# Mutating a minibinder against Spirosoma XisI

The target is the XisI protein from Spirosoma, or possibly one domain of it. The starting design, an 81-residue minibinder, approaches a site rich in histidines and flanked by acidic and hydrophobic side chains.

Target sequence: MDTVSHYRQLIRHQLTEYASYSVGQPVRDDVVFDSDRDRYMLVSMGWDGLKHIVQPIIRIDIIDEKVWVQEDNTDRSVTDALVAAGIPKQAIVLGFHPEHLRQHTGYAVS

Starting binder sequence: RSFKGVLGKGRYYPPYSNNPDVDKALTAFGELLDANPNMTEAEAEAIADRLIAKYGVTDEEDQDSVMLLVYRLWRDHKSAQ

Computed backbone of the complex, before any changes:
């Protein structure tokens, strides 16, 4: 398995695991995968009483063979989970930071 | 003000502020973080308070932005080690 195919597998696995924590609840975290374009999301969907919830929680893209964490609004960092799963820190870009601040994170700038 | 007080407002981080004083504070924090890679959470919090004062960040929402985004940068730096 080549490197990018391995990243796809790890990303799908991690987001599916995050989604599993809310199975059976009225507000569910659900995955949306487009492997052809390398766009992966976890989205909260449902009803909290009269409030309709549609909220992106995590978005991960693969761009130029790097894993871009575009959004991570969780208590438990998806970036930490991806590193623990074996994605090198230098293959990860924290896209939710402006470019000029990314140099301070220890992850890749781009 | 504290990281706990700001983080307790929801499950998501706000977007970066367009206030240039917030950006100056965060840029300065990043340089201090590079200079002290073993910075503790308490040190980061104290630095954020000083930078809010130094750059005249008076709007309450912008002060919350400095605290949240300092915390996010600090955590990311710690995780990358």
């Amino acid at each position: 398995m080549d490197t990018v195919s391995h990243y796809r597998q790890l990303i799908r696995h991690q987001l599916t695991e995050y989604a599993s924590y809310s199975v059976g609840q009225p507000v569910r975290d659900d995955v949306v995968f487009d492997s052809d374009r390398d766009r992966y999301m976890l989205v909260s969907m449902g009803w909290d009483g009269l409030k309709h919830i549609v909220q992106p929680i995590i978005r991960i893209d693969i761009i130029d063979e790097k894993v871009w964490v575009q959004e991570d609004n969780t208590d438990r960092s998806v970036t930490d989970a991806l590193v623990a799963a074996g994605i090198p820190k230098q293959a990860i870009v924290l896209g939710f930071h402006p470019e000029h601040l990314r140099q301070h994170t220890g992850y890749a700038v781009s | 003000r504290s990281f706990k007080g700001v983080l307790g407002k929801g499950r998501y981080y706000p977007p970066y502020s367009n206030n240039p004083d917030v950006d100056k504070a965060l840029t300065a924090f990043g340089e201090l973080l590079d200079a002290n890679p073993n910075m503790t959470e308490a040190e980061a919090e104290a630095i954020a308070d000083r930078l809010i004062a130094k750059y005249g960040v008076t709007d309450e929402e912008d002060q919350d932005s400095v605290m949240l985004l300092v915390y996010r940068l600090w955590r990311d730096h710690k995780s990358a080690q």

The binder's second helix meets target His100 and His104, while its fourth helix stretches from target Glu71 past His97 to Tyr107. A binder loop adds contacts around target Asn73 and His97.

All structures and binding outcomes here come from computer prediction, not measurement. Each trial mutates the binder and compares it with the reference, the best design so far.

## Trial 1: Binder positions 30, 31 and 72

Given glycine 30 to aspartate, glutamate 31 to aspartate and arginine 72 to methionine, the variant is expected to fall short of the reference in binding. In the reference, the Gly30 backbone hydrogen-bonds to target His104, which Glu31 grazes, and Arg72 forms a salt bridge with target Glu71. Methionine cannot supply that charge, but the variant has no reliable placement, so the cause is uncertain.

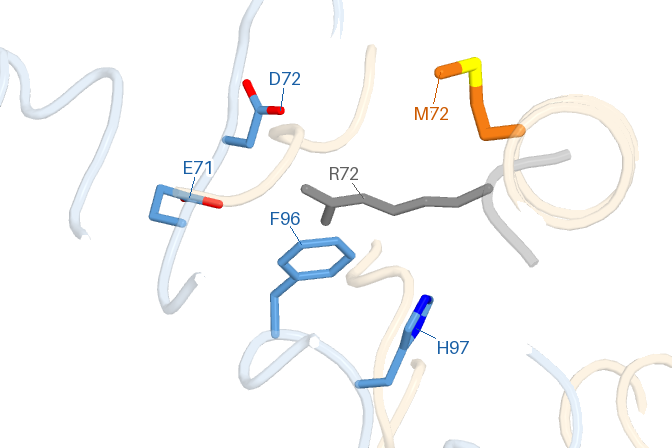
Arginine 72 to methionine, overlaid on the earlier pose near target Glu71, Asp72, Phe96 and His97, with the old side chain gray, the new one orange and target residues blue. The close-ups each come from a single predicted structure, whose polar contacts are dashed; the discussion ignores those that don't recur across predictions.

## Trial 2: Binder positions 16, 33 and 72

The predicted binding verdict on tyrosine 16 to serine, leucine 33 to glutamate and arginine 72 to valine: worsened. Ser16 loses the loop's contacts with target His97, Pro98 and Leu101. Val72 still meets target Phe96 but gives up the salt bridge, and binder Asp76 loses its hydrogen bond to target His97. Position 33 stays peripheral. The shorter side chains probably leave too much of the site unengaged.

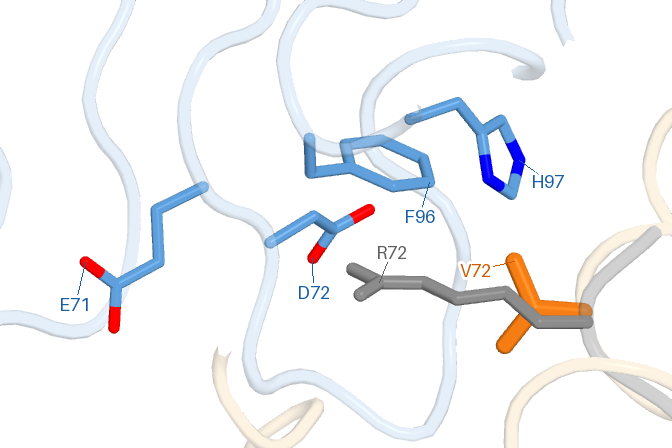
Arginine 72 to valine, with target Glu71, Asp72, Phe96 and His97.

## Trial 3: Binder position 73

Leucine 73 to glutamine leaves the binder's predicted hold much looser than the reference's. Leu73, on the fourth helix, rests against target His97 and Leu101. With glutamine, the complex cannot be modelled with confidence. A polar amide is costly to bury without hydrogen-bond partners, which suggests that this spot favors a hydrophobic side chain.

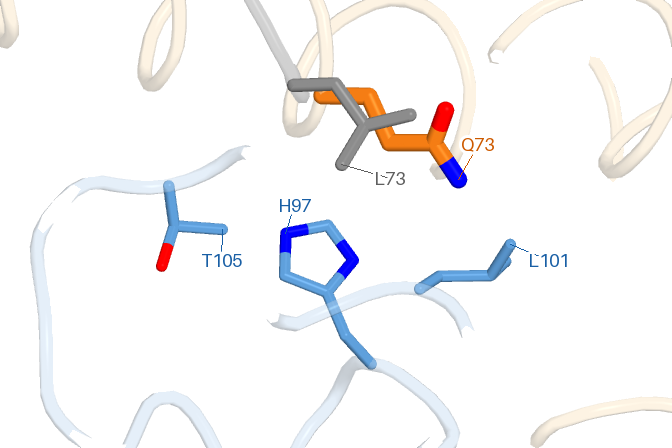
Leucine 73 to glutamine, with target His97, Leu101 and Thr105.

## Trial 4: Binder positions 23 and 34

Mutating aspartate 23 to glutamate and aspartate 34 to leucine greatly weakens predicted binding. These second-helix aspartates hydrogen-bond to target His100 and His104, respectively. Glutamate keeps the charge but changes the reach, while leucine has no polar group to offer. Either could matter, and the variant's position is too uncertain to tell.

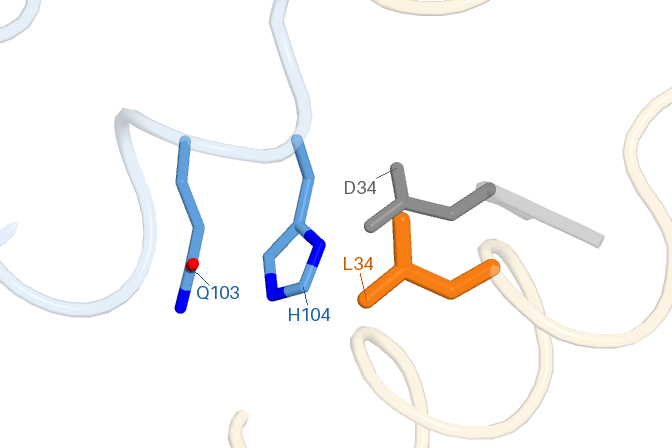
Aspartate 34 to leucine, with target Gln103 and His104.

## Trial 5: Binder positions 72 and 73

Arginine 72 to lysine with leucine 73 to tryptophan is worth a look, because the pair sharply impairs predicted binding. No dependable pose emerges. Lysine stays positive but lacks the flat, branched tip with which Arg72 engages target Glu71 and the Asp72 backbone. Tryptophan may be too bulky for leucine's place beside target His97 and Leu101.

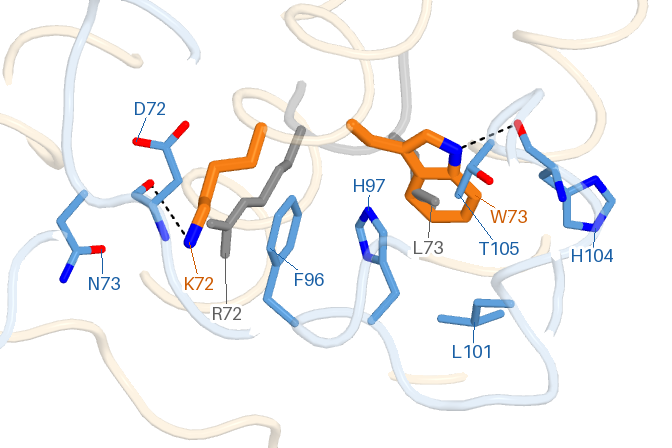
Arginine 72 to lysine and leucine 73 to tryptophan, with target Asp72, Asn73, Phe96, His97, Leu101, His104 and Thr105.

## Trial 6: Binder positions 16, 72 and 79

With tyrosine 16 to lysine, arginine 72 to lysine and serine 79 to glutamine, affinity is estimated to be far lower than the reference's. The mutations alter the ring beside target His97, the salt bridge to target Glu71 and the hydroxyl bonded to target Asp80. The prediction cannot place this variant securely, so their separate effects are unknown.

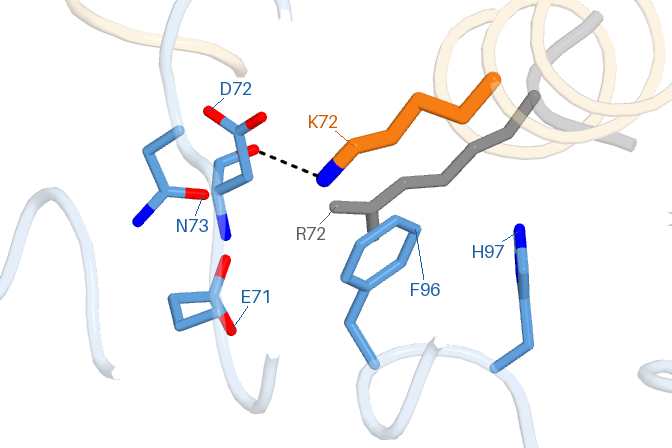
Arginine 72 to lysine, with target Glu71, Asp72, Asn73, Phe96 and His97.

## Trial 7: Binder positions 14 and 40

Given proline 14 to glutamine and threonine 40 to serine, the variant is expected to surpass the reference. Neither loop residue had a steady target contact, and now Gln14 only brushes target Gln55, Glu71 and Asn73.

The larger change is nearby: binder Tyr12 settles against Ser44, Ile53 and Ile57 on the target's strands, while binder Tyr16 leaves target His97 and Pro98. Removing a rigid proline may let the loop rearrange, although neither mutation is tested alone. Both carry forward into the new reference.

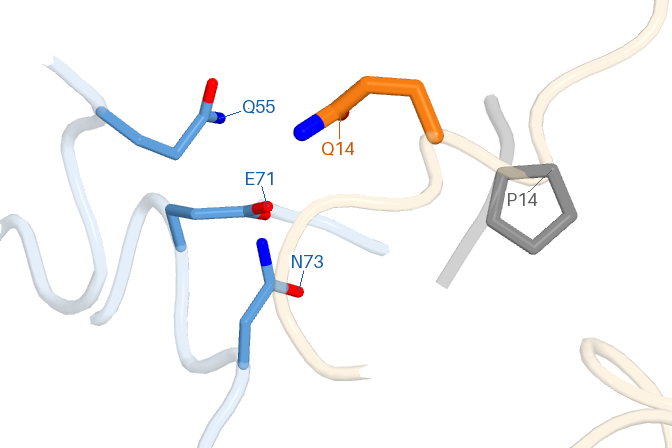
Proline 14 to glutamine, with target Gln55, Glu71 and Asn73.

## Trial 8: Binder position 31

The predicted binding verdict on glutamate 31 to leucine: greatly worsened. Glu31, on the second helix, makes only glancing contact with target His104, yet the leucine variant finds no convincing pose. The contacts do not explain so large an effect.

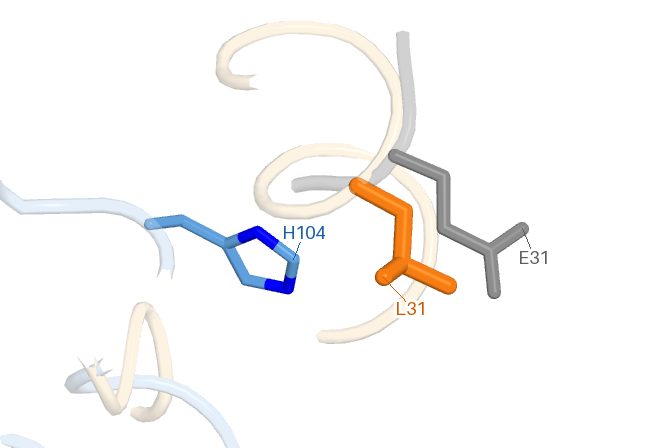
Glutamate 31 to leucine, overlaid on the earlier pose near target His104.

## Trial 9: Binder positions 30 and 72

Glycine 30 to glutamine with arginine 72 to lysine leaves the modelled hold much looser. In this reference, Arg72 hydrogen-bonds to target Asn73, and the Gly30 backbone to target His104. A side chain at position 30 might obstruct that close approach, but the placement is unreliable and lysine could also contribute.

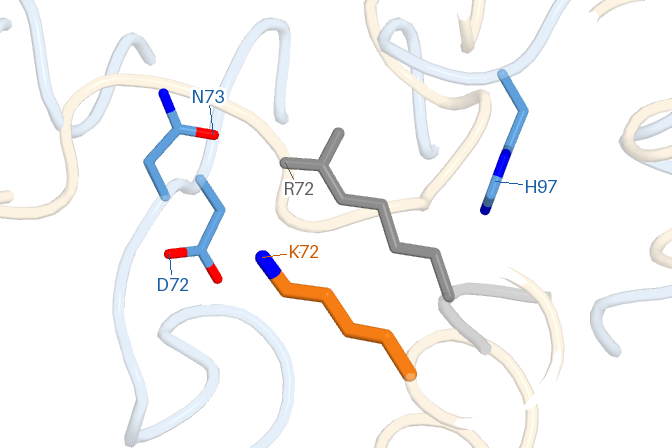
Arginine 72 to lysine, overlaid on the earlier pose near target Asp72, Asn73 and His97.

## Trial 10: Binder position 11

Mutating arginine 11 to methionine weakens predicted binding. In the rearranged loop, Arg11 forms a salt bridge with target Asp29, hydrogen-bonds to target Ser44 and lies against target Ile57. Met11 merely skims target Asn73, and binder Tyr12 slides off the strands toward target Asn73, Thr74 and Asp75. The arginine appears to anchor the loop and so position its neighbor.

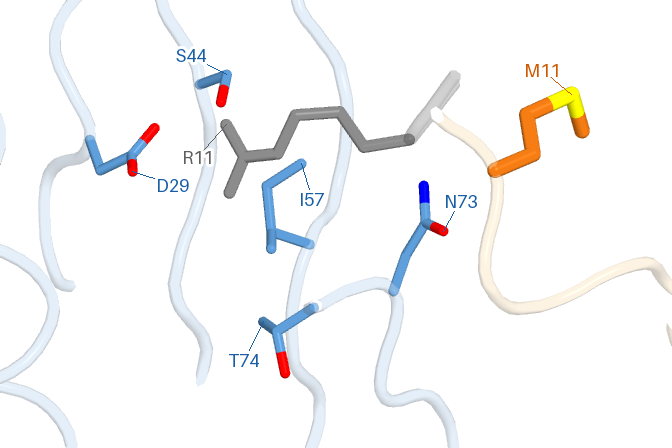
Arginine 11 to methionine, with target Asp29, Ser44, Ile57, Asn73 and Thr74.

## Trial 11: Binder positions 31, 33 and 72

Combining glutamate 31 to glutamine, leucine 33 to tyrosine and arginine 72 to phenylalanine is instructive, because it impairs predicted binding. Gln31 still grazes target His104, but Tyr33 has no lasting contact. Phe72 trades the hydrogen bond to target Asn73 for faint contacts, suggesting that a ring is a poor substitute here. A new hydrogen bond from binder Gln14 to target Glu71 does not compensate.

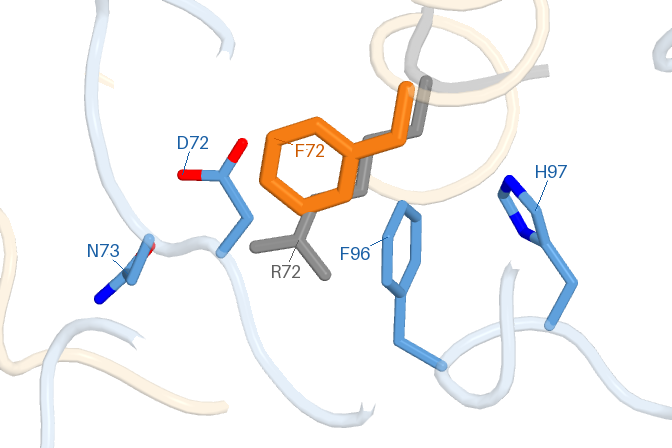
Arginine 72 to phenylalanine, with target Asp72, Asn73, Phe96 and His97.

## Trial 12: Binder position 12

With tyrosine 12 to isoleucine, affinity is estimated to be far lower than the reference's. The tyrosine covers target Ser44, Ile53, Gln55 and Ile57, whereas isoleucine only brushes target Glu71 and Asn73. Binder Tyr16 returns to target His97 and Pro98, and binder Leu26 and Leu73 lose their packing against target Leu101. Hydrophobicity alone seems insufficient: the strands probably need the ring's breadth and reach.

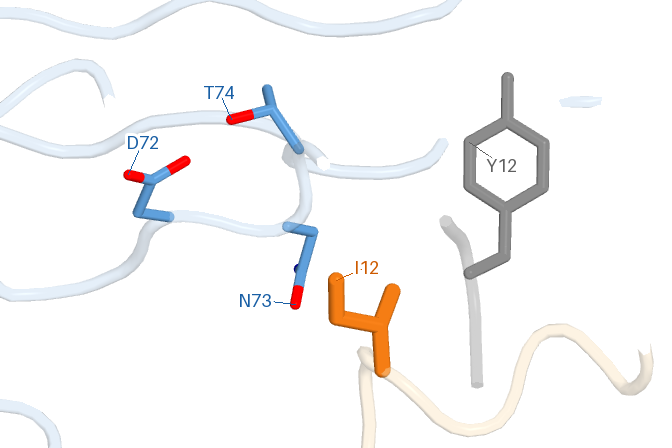
Tyrosine 12 to isoleucine, with the old binder overlaid on the new pose near target Asp72, Asn73 and Thr74.

## Trial 13: Binder positions 5, 76 and 77

Given glycine 5 to glutamate, aspartate 76 to serine and histidine 77 to lysine, the variant is expected to bind better than the reference. Position 5, in the first helix, has no steady target contact either way. On the fourth helix, Ser76 keeps the hydrogen bond to target His97 and the contact with Thr105, without holding a charge against hydrophobic target Leu94.

Lys77 reaches the backbone of target His104 with a hydrogen bond, where histidine made only light contact. Binder Arg75 also gains a salt bridge with target Asp80. The credit cannot be divided, and all three mutations join the reference.

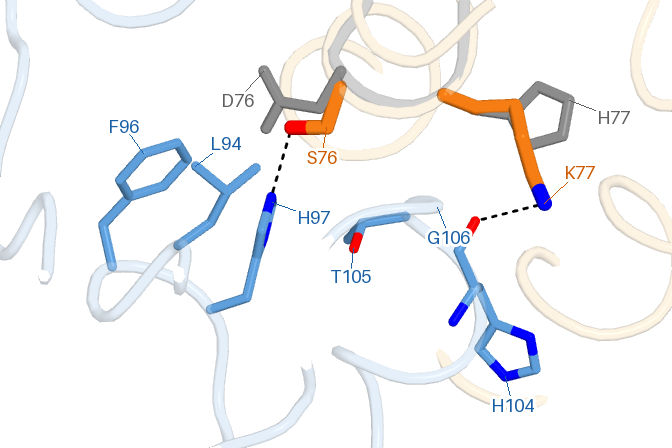
Aspartate 76 to serine and histidine 77 to lysine, with target Leu94, Phe96, His97, His104, Thr105 and Gly106.

## Trial 14: Binder position 34

The predicted binding verdict on aspartate 34 to serine: improved. Serine keeps the hydrogen bond to target His104 without pressing against it. Elsewhere, binder Thr27 gains a hydrogen bond to target His100, binder Tyr16 bonds to target Glu71, and binder Lys77 settles against target Thr105. A smaller, neutral partner for the histidine may let the helices seat better. This variant becomes the reference.

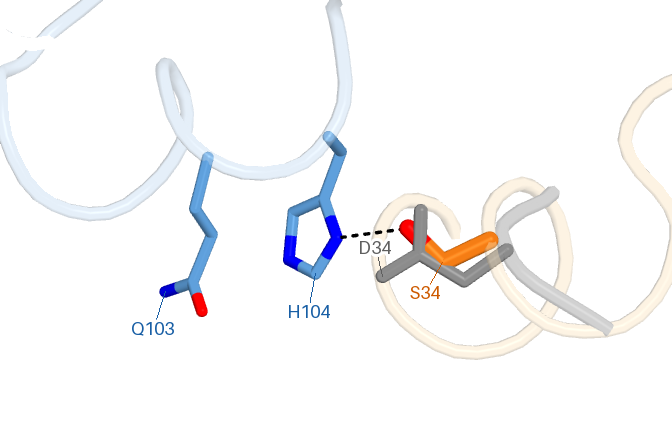
Aspartate 34 to serine, with target Gln103 and His104.

## Trial 15: Binder positions 23, 72 and 77

Aspartate 23 to glutamine, arginine 72 to tyrosine and lysine 77 to isoleucine leave the predicted hold much looser. Gln23 loses the hydrogen bond to target His100, and Tyr72 cannot maintain the reference's salt bridge with target Glu71. Ile77 still meets target Thr105, but binder Ser76 lets go of target His97. The lost polar contacts plausibly outweigh a regained contact between binder Leu73 and target Leu101.

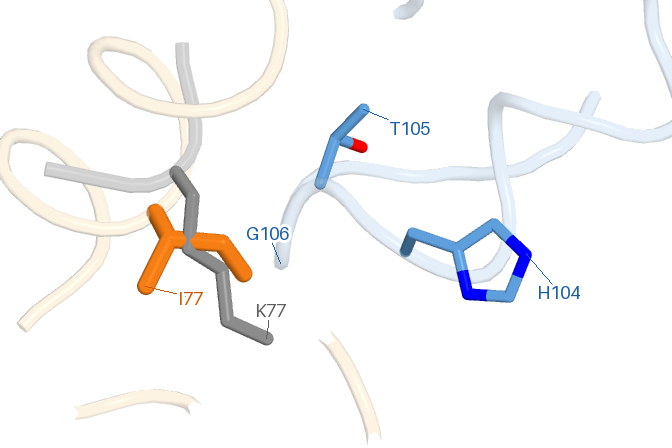
Lysine 77 to isoleucine, with target His104, Thr105 and Gly106.

## Trial 16: Binder positions 34, 65 and 76

Mutating serine 34 to aspartate, serine 65 to alanine and serine 76 to aspartate greatly weakens predicted binding. Position 65 makes no steady target contact. The restored aspartates hydrogen-bond to target His104 and His97, just as the serines do, but binder Thr27 loses target His100 and binder Lys77 leaves target Thr105. As in trial 14, the size and charge of a hydrogen-bond partner seem to matter.

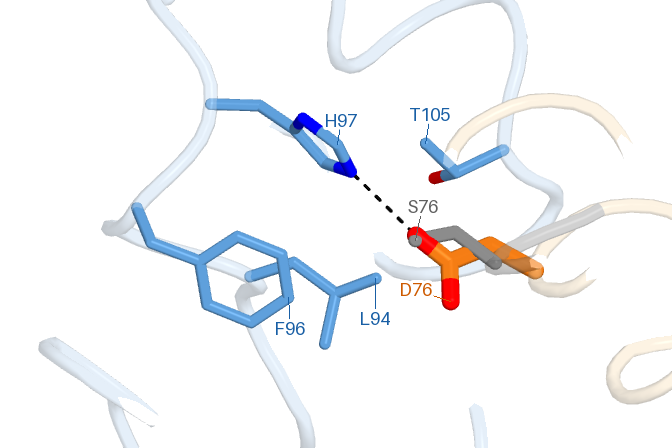
Serine 76 to aspartate, with target Leu94, Phe96, His97 and Thr105.

## Trial 17: Binder position 30

Glycine 30 to leucine merits a look, because it severely impairs predicted binding. As with the earlier variants carrying aspartate or glutamine here, no trustworthy pose results, but this time the mutation stands alone. Glycine's lack of a side chain probably lets its backbone come close enough to hydrogen-bond to target His104.

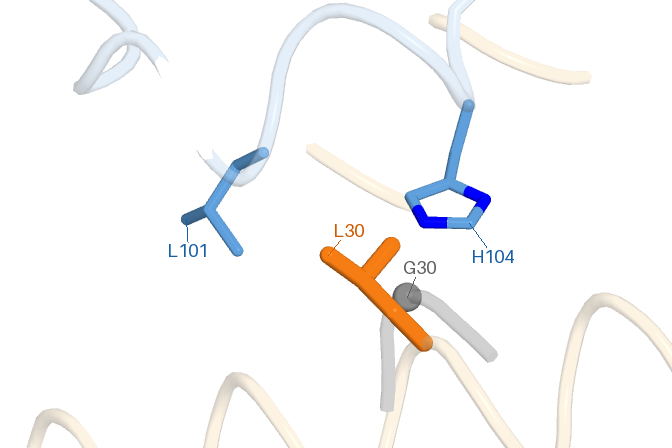
Glycine 30 to leucine, with target Leu101 and His104.

## Trial 18: Binder positions 26, 31 and 72

With leucine 26 to proline, glutamate 31 to lysine and arginine 72 to lysine, affinity is estimated to be far lower than the reference's. Positions 26 and 31 keep their slight contacts with target Leu101 and His104, though proline may distort the second helix. Lys72 lies against target Phe96 instead of pairing with Glu71, and binder Tyr16 also loses that glutamate. Keeping the positive charge does not preserve the salt bridge.

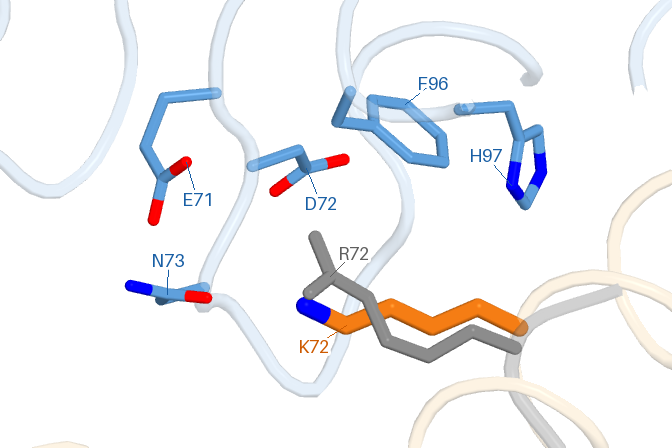
Arginine 72 to lysine, with target Glu71, Asp72, Asn73, Phe96 and His97.

## The final design

The best design is the variant from trial 14, predicted to bind far better than the start, with a confidently modelled interface. It carries Glu5, Gln14, Ser34, Ser40, Ser76 and Lys77.

Final binder sequence: RSFKEVLGKGRYYQPYSNNPDVDKALTAFGELLSANPNMSEAEAEAIADRLIAKYGVTDEEDQDSVMLLVYRLWRSKKSAQ

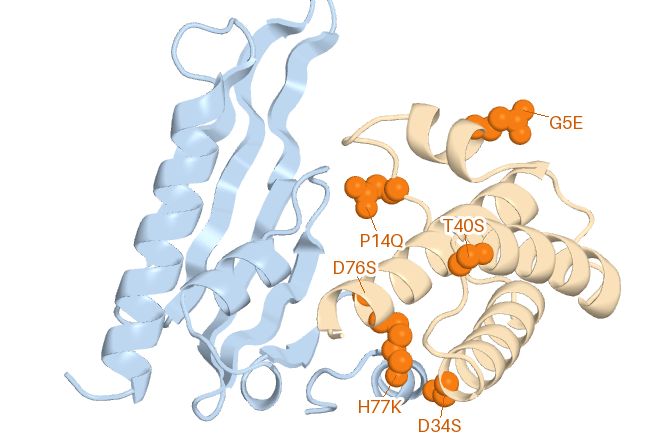
The final complex, with the target pale blue, the binder pale orange and side chains that differ from the start as orange spheres.

## What this target wants from a binder

In the binder's loop, the predictions favor Arg11 paired with target Asp29 and a broad ring at position 12 over the target's strands, with Tyr16 bonded to target Glu71.

On the second helix, they favor glycine at 30 and a small hydroxyl at 34 facing target His104, with Asp23 and Thr27 bonded to target His100. Glu31 is best kept, for reasons the contacts leave unclear.

On the fourth helix, they favor hydrophobic Leu73 against target His97, supported by Ser76 and Lys77 around target Thr105. Binder Ser79 and Ala80 extend the interface to target Asp80, Lys89 and Tyr107. Arg72 pairs with target Glu71, and every variant replacing it fares worse, though it is never mutated alone.

The predictions argue against bulk at binder position 30, a polar amide at 73, a return to aspartates at 34 and 76, and aliphatic substitutes for Arg11 or Tyr12.